Q: How can a small helical binder grip a surface where greasy side chains lie among acidic ones? It has to cover the hydrophobic groups without stranding charges away from water. The target is sporulation and cell division protein SsgA from Pseudonocardia, and the binder is a 91-residue minibinder.

The target sequence is MRDVTNIICKQTVFELIAPDSTVTVNVELTYSFRDPFAVEASFRTGNSQPVVWVFARDLLADGLTEATGDGDVTVAPIGHGQVELVLTSPSGHARFHADAAELSSFLEHTYAAVPEGAEYSWLDFDAALTELLDEKARD

The starting binder is GEEEARRLRELFDRLPPDQRRRAENFIMKVIRAQLNGDPVTRRYPALPPDDPEELERYREREVALFRRKVPELSEEDAREIVDAYVDLLRR

Folding the sequences together gives this model.
């Protein structure tokens, strides 16, 4: 049984851009009400563990209309109904092209459930501060 | 740590309820990013950097973003709140 009452999921594809080719990659986009500011992209490549990226919902949303991002994830429109995502890690970076309508549809579902500015209502601010302080103390 | 958390709560207690809700929503986004763990590829939003010059640019950027969400606050008040949570995240 899946816990669908706590998540919104969409299966889609991204095109991984390589120097001489493109590779279609299956991607599951997930939005969890336990982390209402974030979106998860799970990249599945065969039988290995999927590669998971978590980034801000509003970064993805803003990236549909203007180049957005300042770190490991950037998102920008590139015309023809497509968006480019660049994901950077210590081992390198990957450039993906994705259908803007697919991303927009996913985001619309998440904003219908949790409007922008209402994310806090799913979280406990004092509990989050306590958890942050406990994280620092564990070291 | 505890001092910065207490100061943040004190600053928020002085805000009118609507401003407080918007401020909490903005800052919670950064707190959740810190708490989300660290798979190799999991980074968002940008967290305070260690380098002092990069940190100063980070603070300026955060103040600007925060003021767009809570425009009723003066730059000085917004900076005080931002400095409190940035210092909390760095400790």
């Amino acid at each position: 049984m899946r816990d669908v009452t706590n998540i919104i999921c969409k299966q889609t594809v991204f095109e991984l851009i390589a120097p001489d080719s493109t590779v279609t990659v299956n991607v599951e986009l997930t939005y969890s009400f336990r982390d209402p500011f974030a979106v998860e992209a799970s990249f599945r490549t065969g039988n290995s563990q999927p590669v998971v990226w978590v980034f801000a919902r509003d970064l993805l949303a803003d990236g549909l209309t203007e180049a957005t991002g300042d770190g490991d994830v950037t998102v920008a429109p590139i015309g023809h109904g497509q968006v480019e995502l660049v994901l950077t890690s210590p081992s390198g970076h990957a450039r993906f092209h994705a259908d803007a309508a697919e991303l927009s549809s996913f985001l619309e579902h998440t904003y219908a459930a949790v409007p922008e500015g209402a994310e806090y209502s799913w979280l406990d601010f004092d509990a989050a501060l306590t958890e942050l302080l406990d994280e620092k103390a564990r070291d | 740590g505890e001092e910065e958390a207490r100061r943040l709560r004190e600053l928020f207690d002085r805000l009118p309820p609507d401003q407080r809700r918007r401020a909490e929503n903005f800052i919670m986004k950064v707190i959740r990013a810190q708490l989300n763990g660290d798979p190799v590829t999991r980074r968002y939003p940008a967290l305070p950097p260690d380098d002092p010059e990069e940190l100063e640019r980070y603070r300026e950027r955060e103040v600007a973003l925060f003021r767009r969400k809570v425009p009723e606050l003066s730059e000085e008040d917004a900076r005080e709140i931002v400095d409190a949570y940035v210092d909390l995240l760095r400790r």

A: The binder's second helix lies across the target's F37, Y120, L123, F125 and L132, while its arginines and lysines meet nearby carboxylates. All structures and binding effects here are computed, not measured. Each step is compared with the parent sequence, meaning the best design up to that point.

Q: What does N25H do, in the binder's second helix?

A: It is predicted to bind more weakly, so N25 stays. The asparagine fits against the target's F37, G117 and Y120, and hydrogen-bonds to E119 and to the backbone of E119 and Y120. A histidine ring may be unable to match that geometry, but this variant has no reliably modelled pose, so its contacts are unknown.

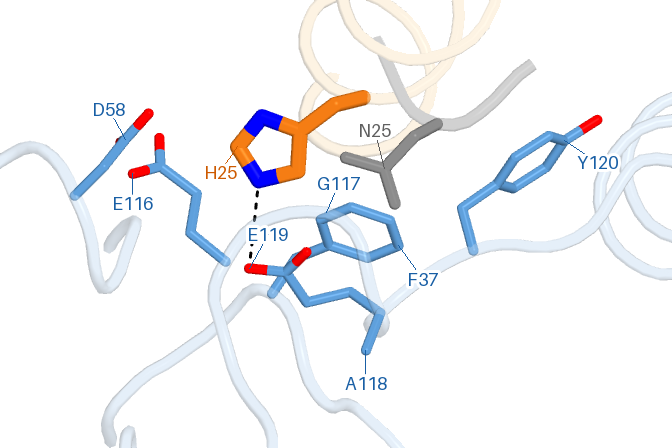
N25H near target F37, E119 and Y120, with the old side chain gray, the new one orange and target residues blue. Each close-up shows one of several predicted models, with close polar atoms joined by dashes; the text follows the consensus of the predictions, so the two can differ.

Q: And F12L, in the first helix?

A: Predicted affinity rises, and F12L enters the parent sequence. Both side chains touch target F125, but with leucine, binder I27 reaches it too. Binder R32 gains target F37, binder L35 trades target A128 for E135, and binder R9 leaves target L129. The smaller residue may let the helices settle differently.

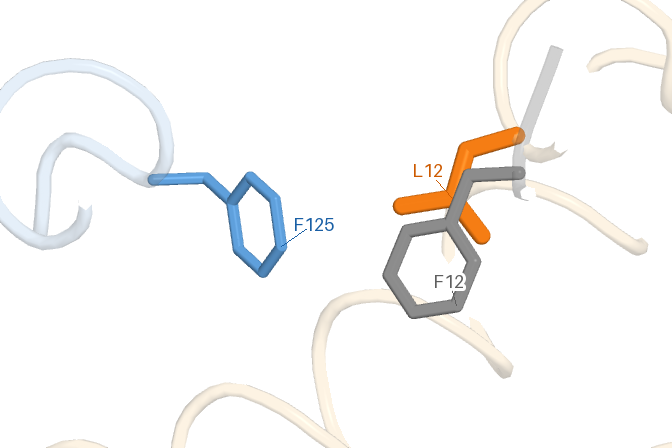
F12L beside target F125.

Q: What about L35K, farther along the second helix?

A: It is predicted to be harmful, and leucine is kept. L35 lies against the target's E131, L132 and E135, whereas lysine only forms a salt bridge with E131. Binder R32 shifts from E131 toward target R34 and D35, and binder L89 loses target L132. The new charge pair apparently cannot repay the lost nonpolar contact.

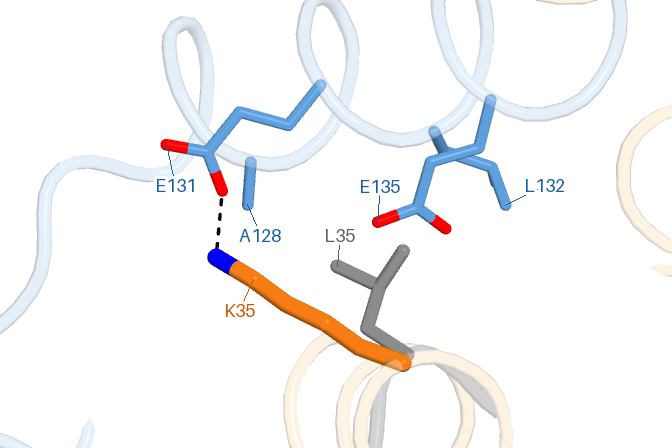
L35K among target E131, L132 and E135.

Q: How does Q34V, next door, fare?

A: Predicted affinity is about the same, so the parent sequence stands. Glutamine rests on target L132, which valine only grazes. Binder loop residues V40 and Y44 also lose contacts with target W53, D58 and D62, suggesting that none of these interactions contributes much.

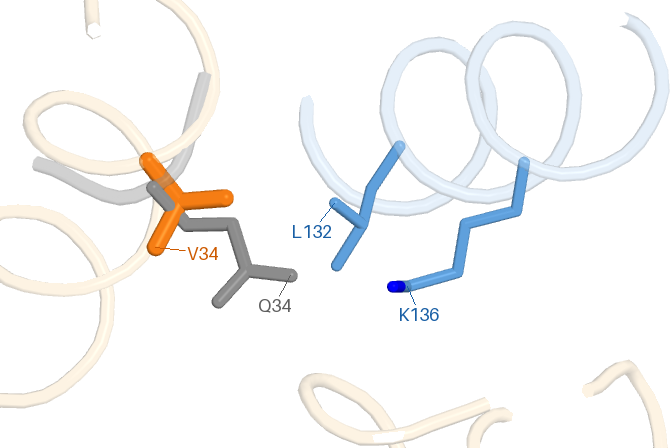
Q34V near target L132 and K136.

Q: What happens with M28L, in the middle of that helix?

A: The variant is predicted to bind more tightly, and M28L is carried forward. Methionine touches the target's F37, L123, F125 and A128; leucine keeps the first three and exchanges A128 for Y120. Its branched end probably suits this aromatic hollow, and it has less flexibility to lose on burial.

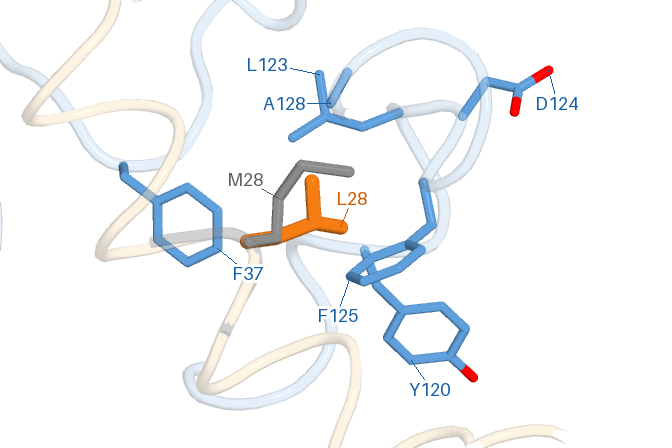
M28L among target F37, Y120, L123, F125 and A128.

Q: And D38Y, in the loop after the second helix?

A: This substitution is predicted to be helpful and joins F12L+M28L in the parent sequence. Aspartate has no consistent partner, while tyrosine leans on V54 in a target strand. Binder R32 gains contact with target D35, although binder Y44 loses target A56 and D58. The benefit may come from added hydrophobic contact, from removing a negative charge near an acidic target, or both.

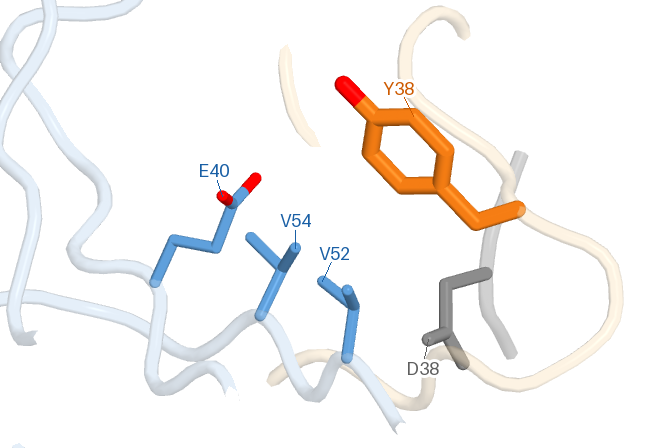
D38Y near target E40, V52 and V54.

Q: Back in the second helix, what does R32F do?

A: It is predicted to be harmless but brings no gain, so R32 remains. Phenylalanine preserves the arginine's contacts with target D35, F37 and L123 and gives up its salt bridge to E131. That bridge seems dispensable when the same surface stays covered.

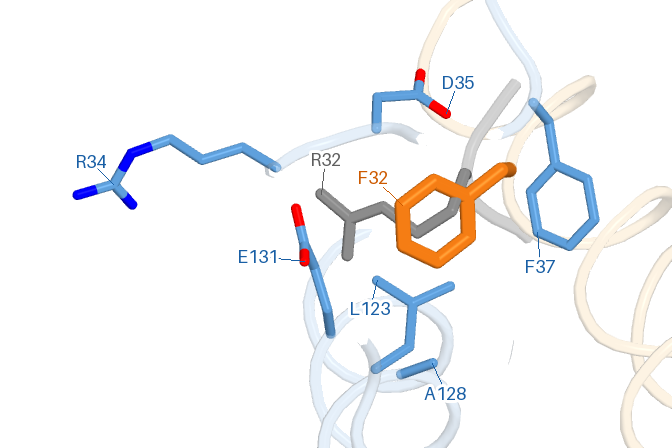
R32F among target D35, F37, L123 and E131.

Q: What is the result of N25A?

A: Predicted affinity falls sharply, and the substitution is dropped. Alanine touches only target Y120, losing F37, G117 and all the asparagine's hydrogen bonds. A methyl group cannot satisfy the backbone of target E119 and Y120, which probably explains much of the cost.

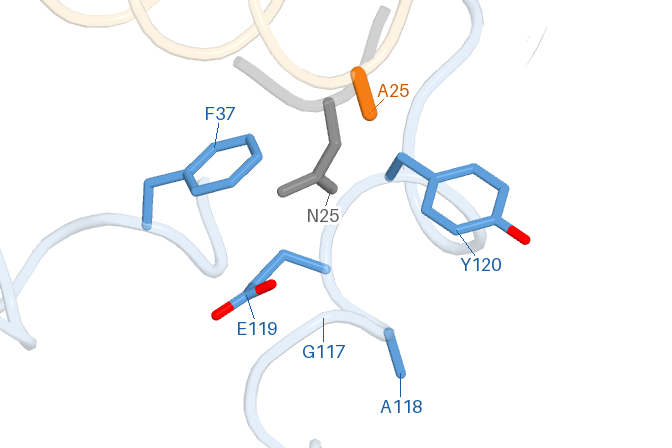
N25A beside target F37, G117, E119 and Y120.

Q: How about R32M?

A: Predicted binding hardly changes, and the parent sequence keeps arginine. Methionine also covers target D35, F37 and L123 without the bridge to E131. Since a flexible chain and an aromatic ring both serve, the useful part of arginine may be its hydrocarbon stem.

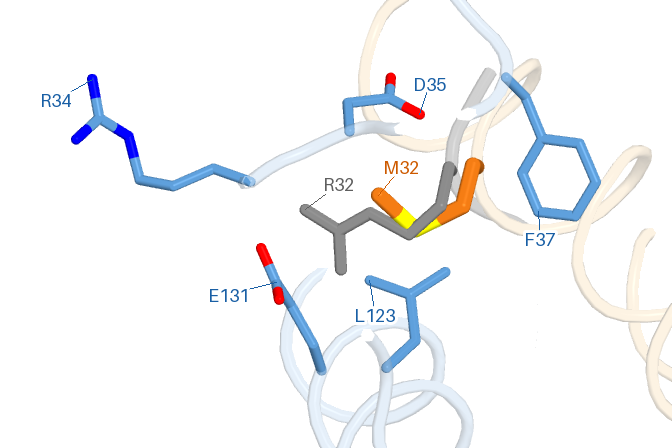
R32M near target D35, F37, L123 and E131.

Q: What does the step with L35Y show?

A: That variant is predicted to bind much more weakly, so L35 stays. Tyrosine meets the same target residues, E131, L132 and E135, so those contacts do not explain the drop. Binder R32 moves its salt bridge from target E131 to D35, but losing the E131 bridge is tolerated in other variants. The ring may simply fit poorly against this target helix.

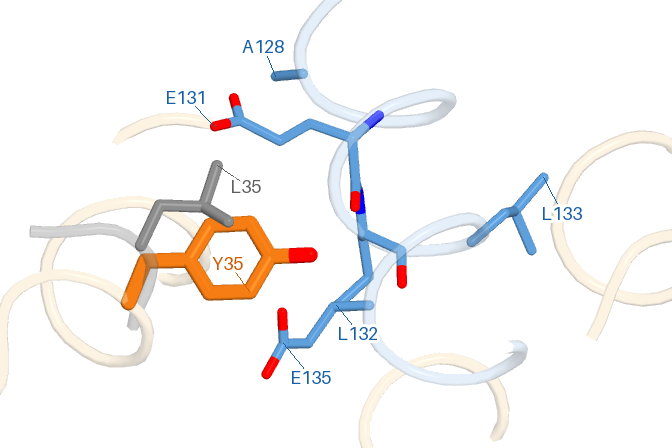
L35Y against target E131, L132 and E135.

Q: And L28V?

A: It is predicted to be very harmful, and leucine is retained. Valine still touches target F37 and L123 but no longer reaches Y120 or F125, and binder R32 loses its contact with target D35. Methionine, leucine and valine are all hydrophobic, so their ranking probably reflects reach and shape. Valine is also generally less comfortable in a helix.

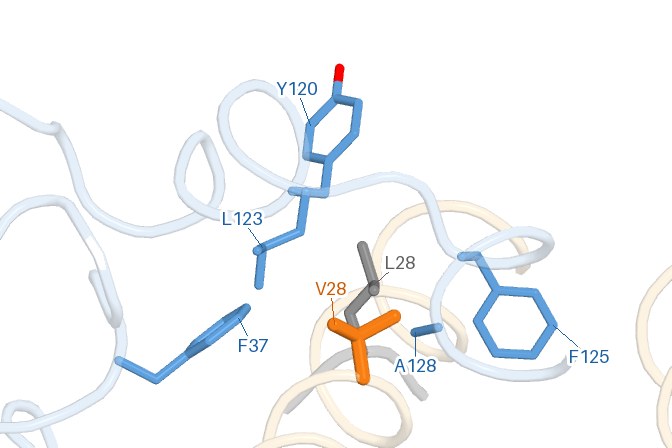
L28V among target F37, Y120, L123 and F125.

Q: What does the charge reversal K69E do in the third helix?

A: Predicted affinity holds roughly level, and K69 stays. The lysine's salt bridge with target E116 disappears, and glutamate finds no lasting partner. Charge pairs open to water often contribute little, which may be the case here.

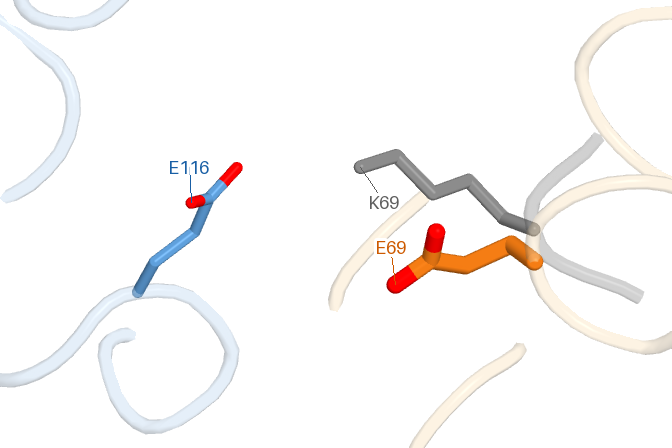
K69E near target E116.

Q: How does N25W compare with the parent sequence?

A: Predicted affinity falls steeply, so asparagine remains. Tryptophan touches target F37, G117, E119 and Y120 and still hydrogen-bonds to E119, but the bonds to the backbone are gone. Binder R21 and R32 lose target Y120 and D35 respectively, while binder Q34 gains target L132. Taken with histidine and alanine, this suggests a need for a small, precisely placed amide that bulk cannot replace.

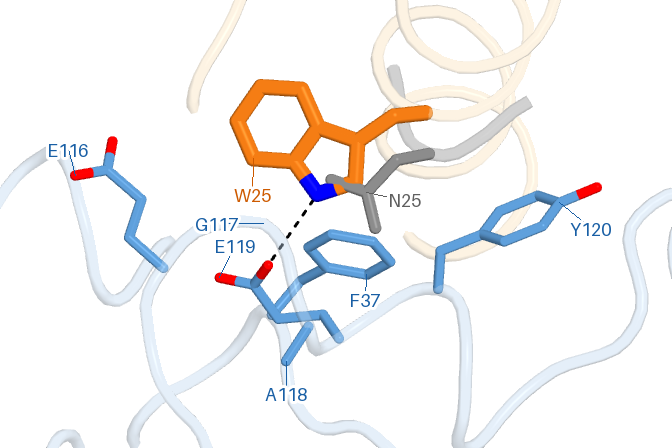
N25W beside target F37, G117, E119 and Y120.

Q: What about N36A, at the end of the second helix?

A: It is predicted to be harmless, though it is not carried forward. The asparagine's hydrogen bond to target D35 gives way to a faint touch from alanine. Binder R32 forms a salt bridge with that aspartate, which may compensate.

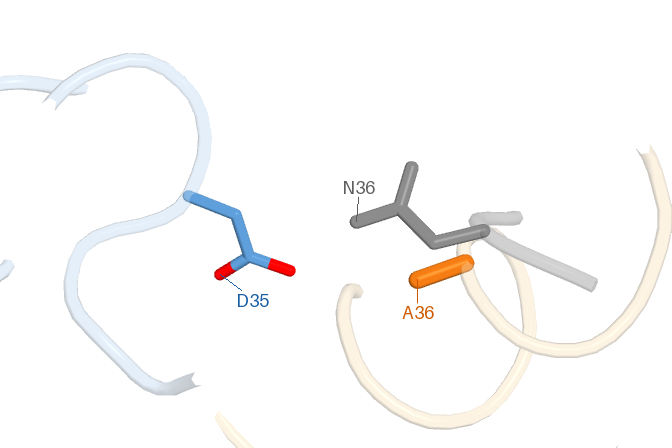
N36A next to target D35.

Q: And V40E, in the loop that follows?

A: Predicted binding is essentially unchanged, so valine stays. V40 has no stable contact with the target in this parent sequence, and glutamate merely brushes target V73. The new charge can probably remain in water.

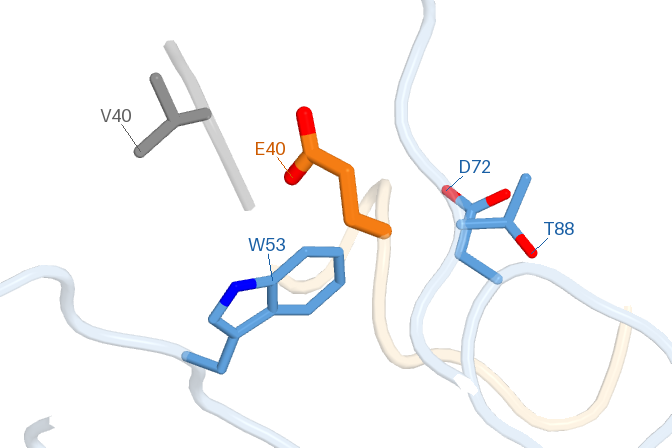
V40E near target W53, D72 and T88, with the old binder overlaid on the new pose.

Q: What comes of Q34E?

A: Predicted affinity stays about level, and the substitution is not kept. Glutamine at this stage only skims target L132 and K136. Glutamate forms a salt bridge with K136, while binder L88 loses contact with target L132. The effects may cancel, or both may be small, which would also fit the neutral result for valine.

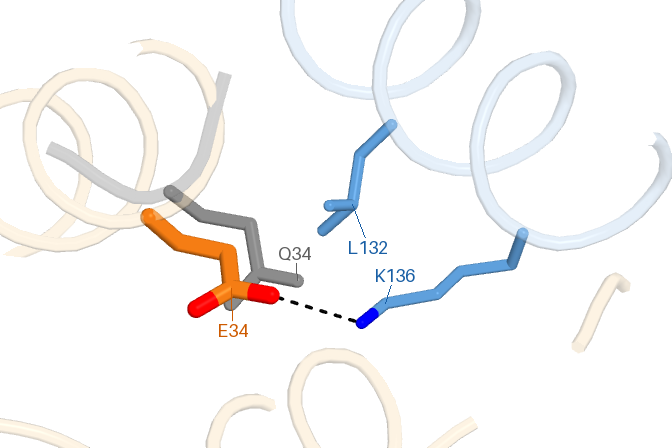
Q34E beside target L132 and K136.

Q: In the first helix, what does R9S do?

A: It is predicted to be neutral, leaving the parent sequence as it is. Arginine pairs with target D126, whereas serine scarcely reaches D126 or L129. Elsewhere, binder T41 picks up target T68. This looks like another salt bridge that the interface can spare.

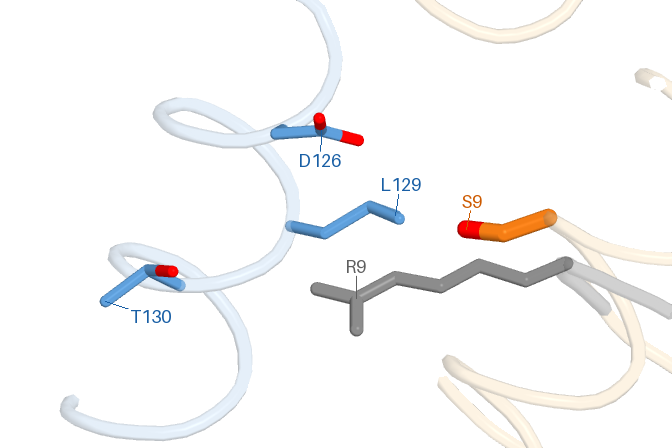
R9S near target D126, L129 and T130.

Q: And R32K?

A: It is predicted to bind about as tightly, so arginine is retained. Lysine lies along target D35, F37 and L123 but, despite its charge, does not bridge to E131. Binder A5 gains target L129. All the residues tried at position 32 cover the same patch, which likely explains their similar outcomes.

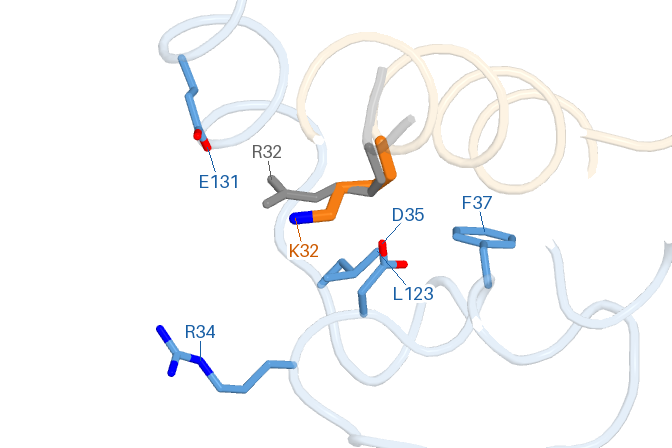
R32K among target D35, F37, L123 and E131.

Q: Which design is best overall?

A: The one carrying F12L+M28L+D38Y. It is predicted to bind far more tightly than the starting binder, and its interface is modelled with confidence.

Its sequence is GEEEARRLRELLDRLPPDQRRRAENFILKVIRAQLNGYPVTRRYPALPPDDPEELERYREREVALFRRKVPELSEEDAREIVDAYVDLLRR

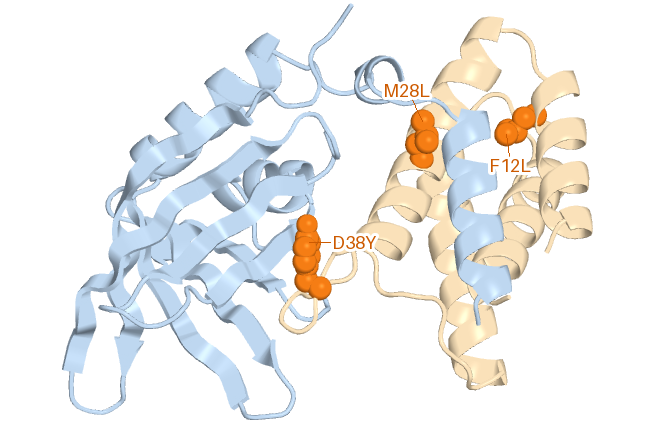
The whole final complex, with the target pale blue, the binder pale orange and the side chains of F12L+M28L+D38Y as orange spheres.

Q: So what does this target want from a binder?

A: The predictions favor an interface carried by binder positions 25, 28 and 35 on the second helix. They favor asparagine at 25, hydrogen-bonded to the backbone of target E119 and Y120; leucine at 28, reaching target F37, Y120, L123 and F125; and leucine at 35, against the target helix around L132. Around that core, they prefer leucine at 12 beside target F125 and tyrosine at 38 over target V54.

Binder position 32 accepts arginine, lysine, methionine or phenylalanine, each offering nonpolar surface to target F37 and L123. The substitutions tried at binder positions 9, 34, 36, 40 and 69 make little predicted difference, and individual salt bridges seem to count for little despite the acidic surface. The predictions argue against histidine, alanine or tryptophan at 25, shortening 28 to valine, and lysine or tyrosine at 35. They favor closely fitted hydrophobic side chains around one well-placed amide.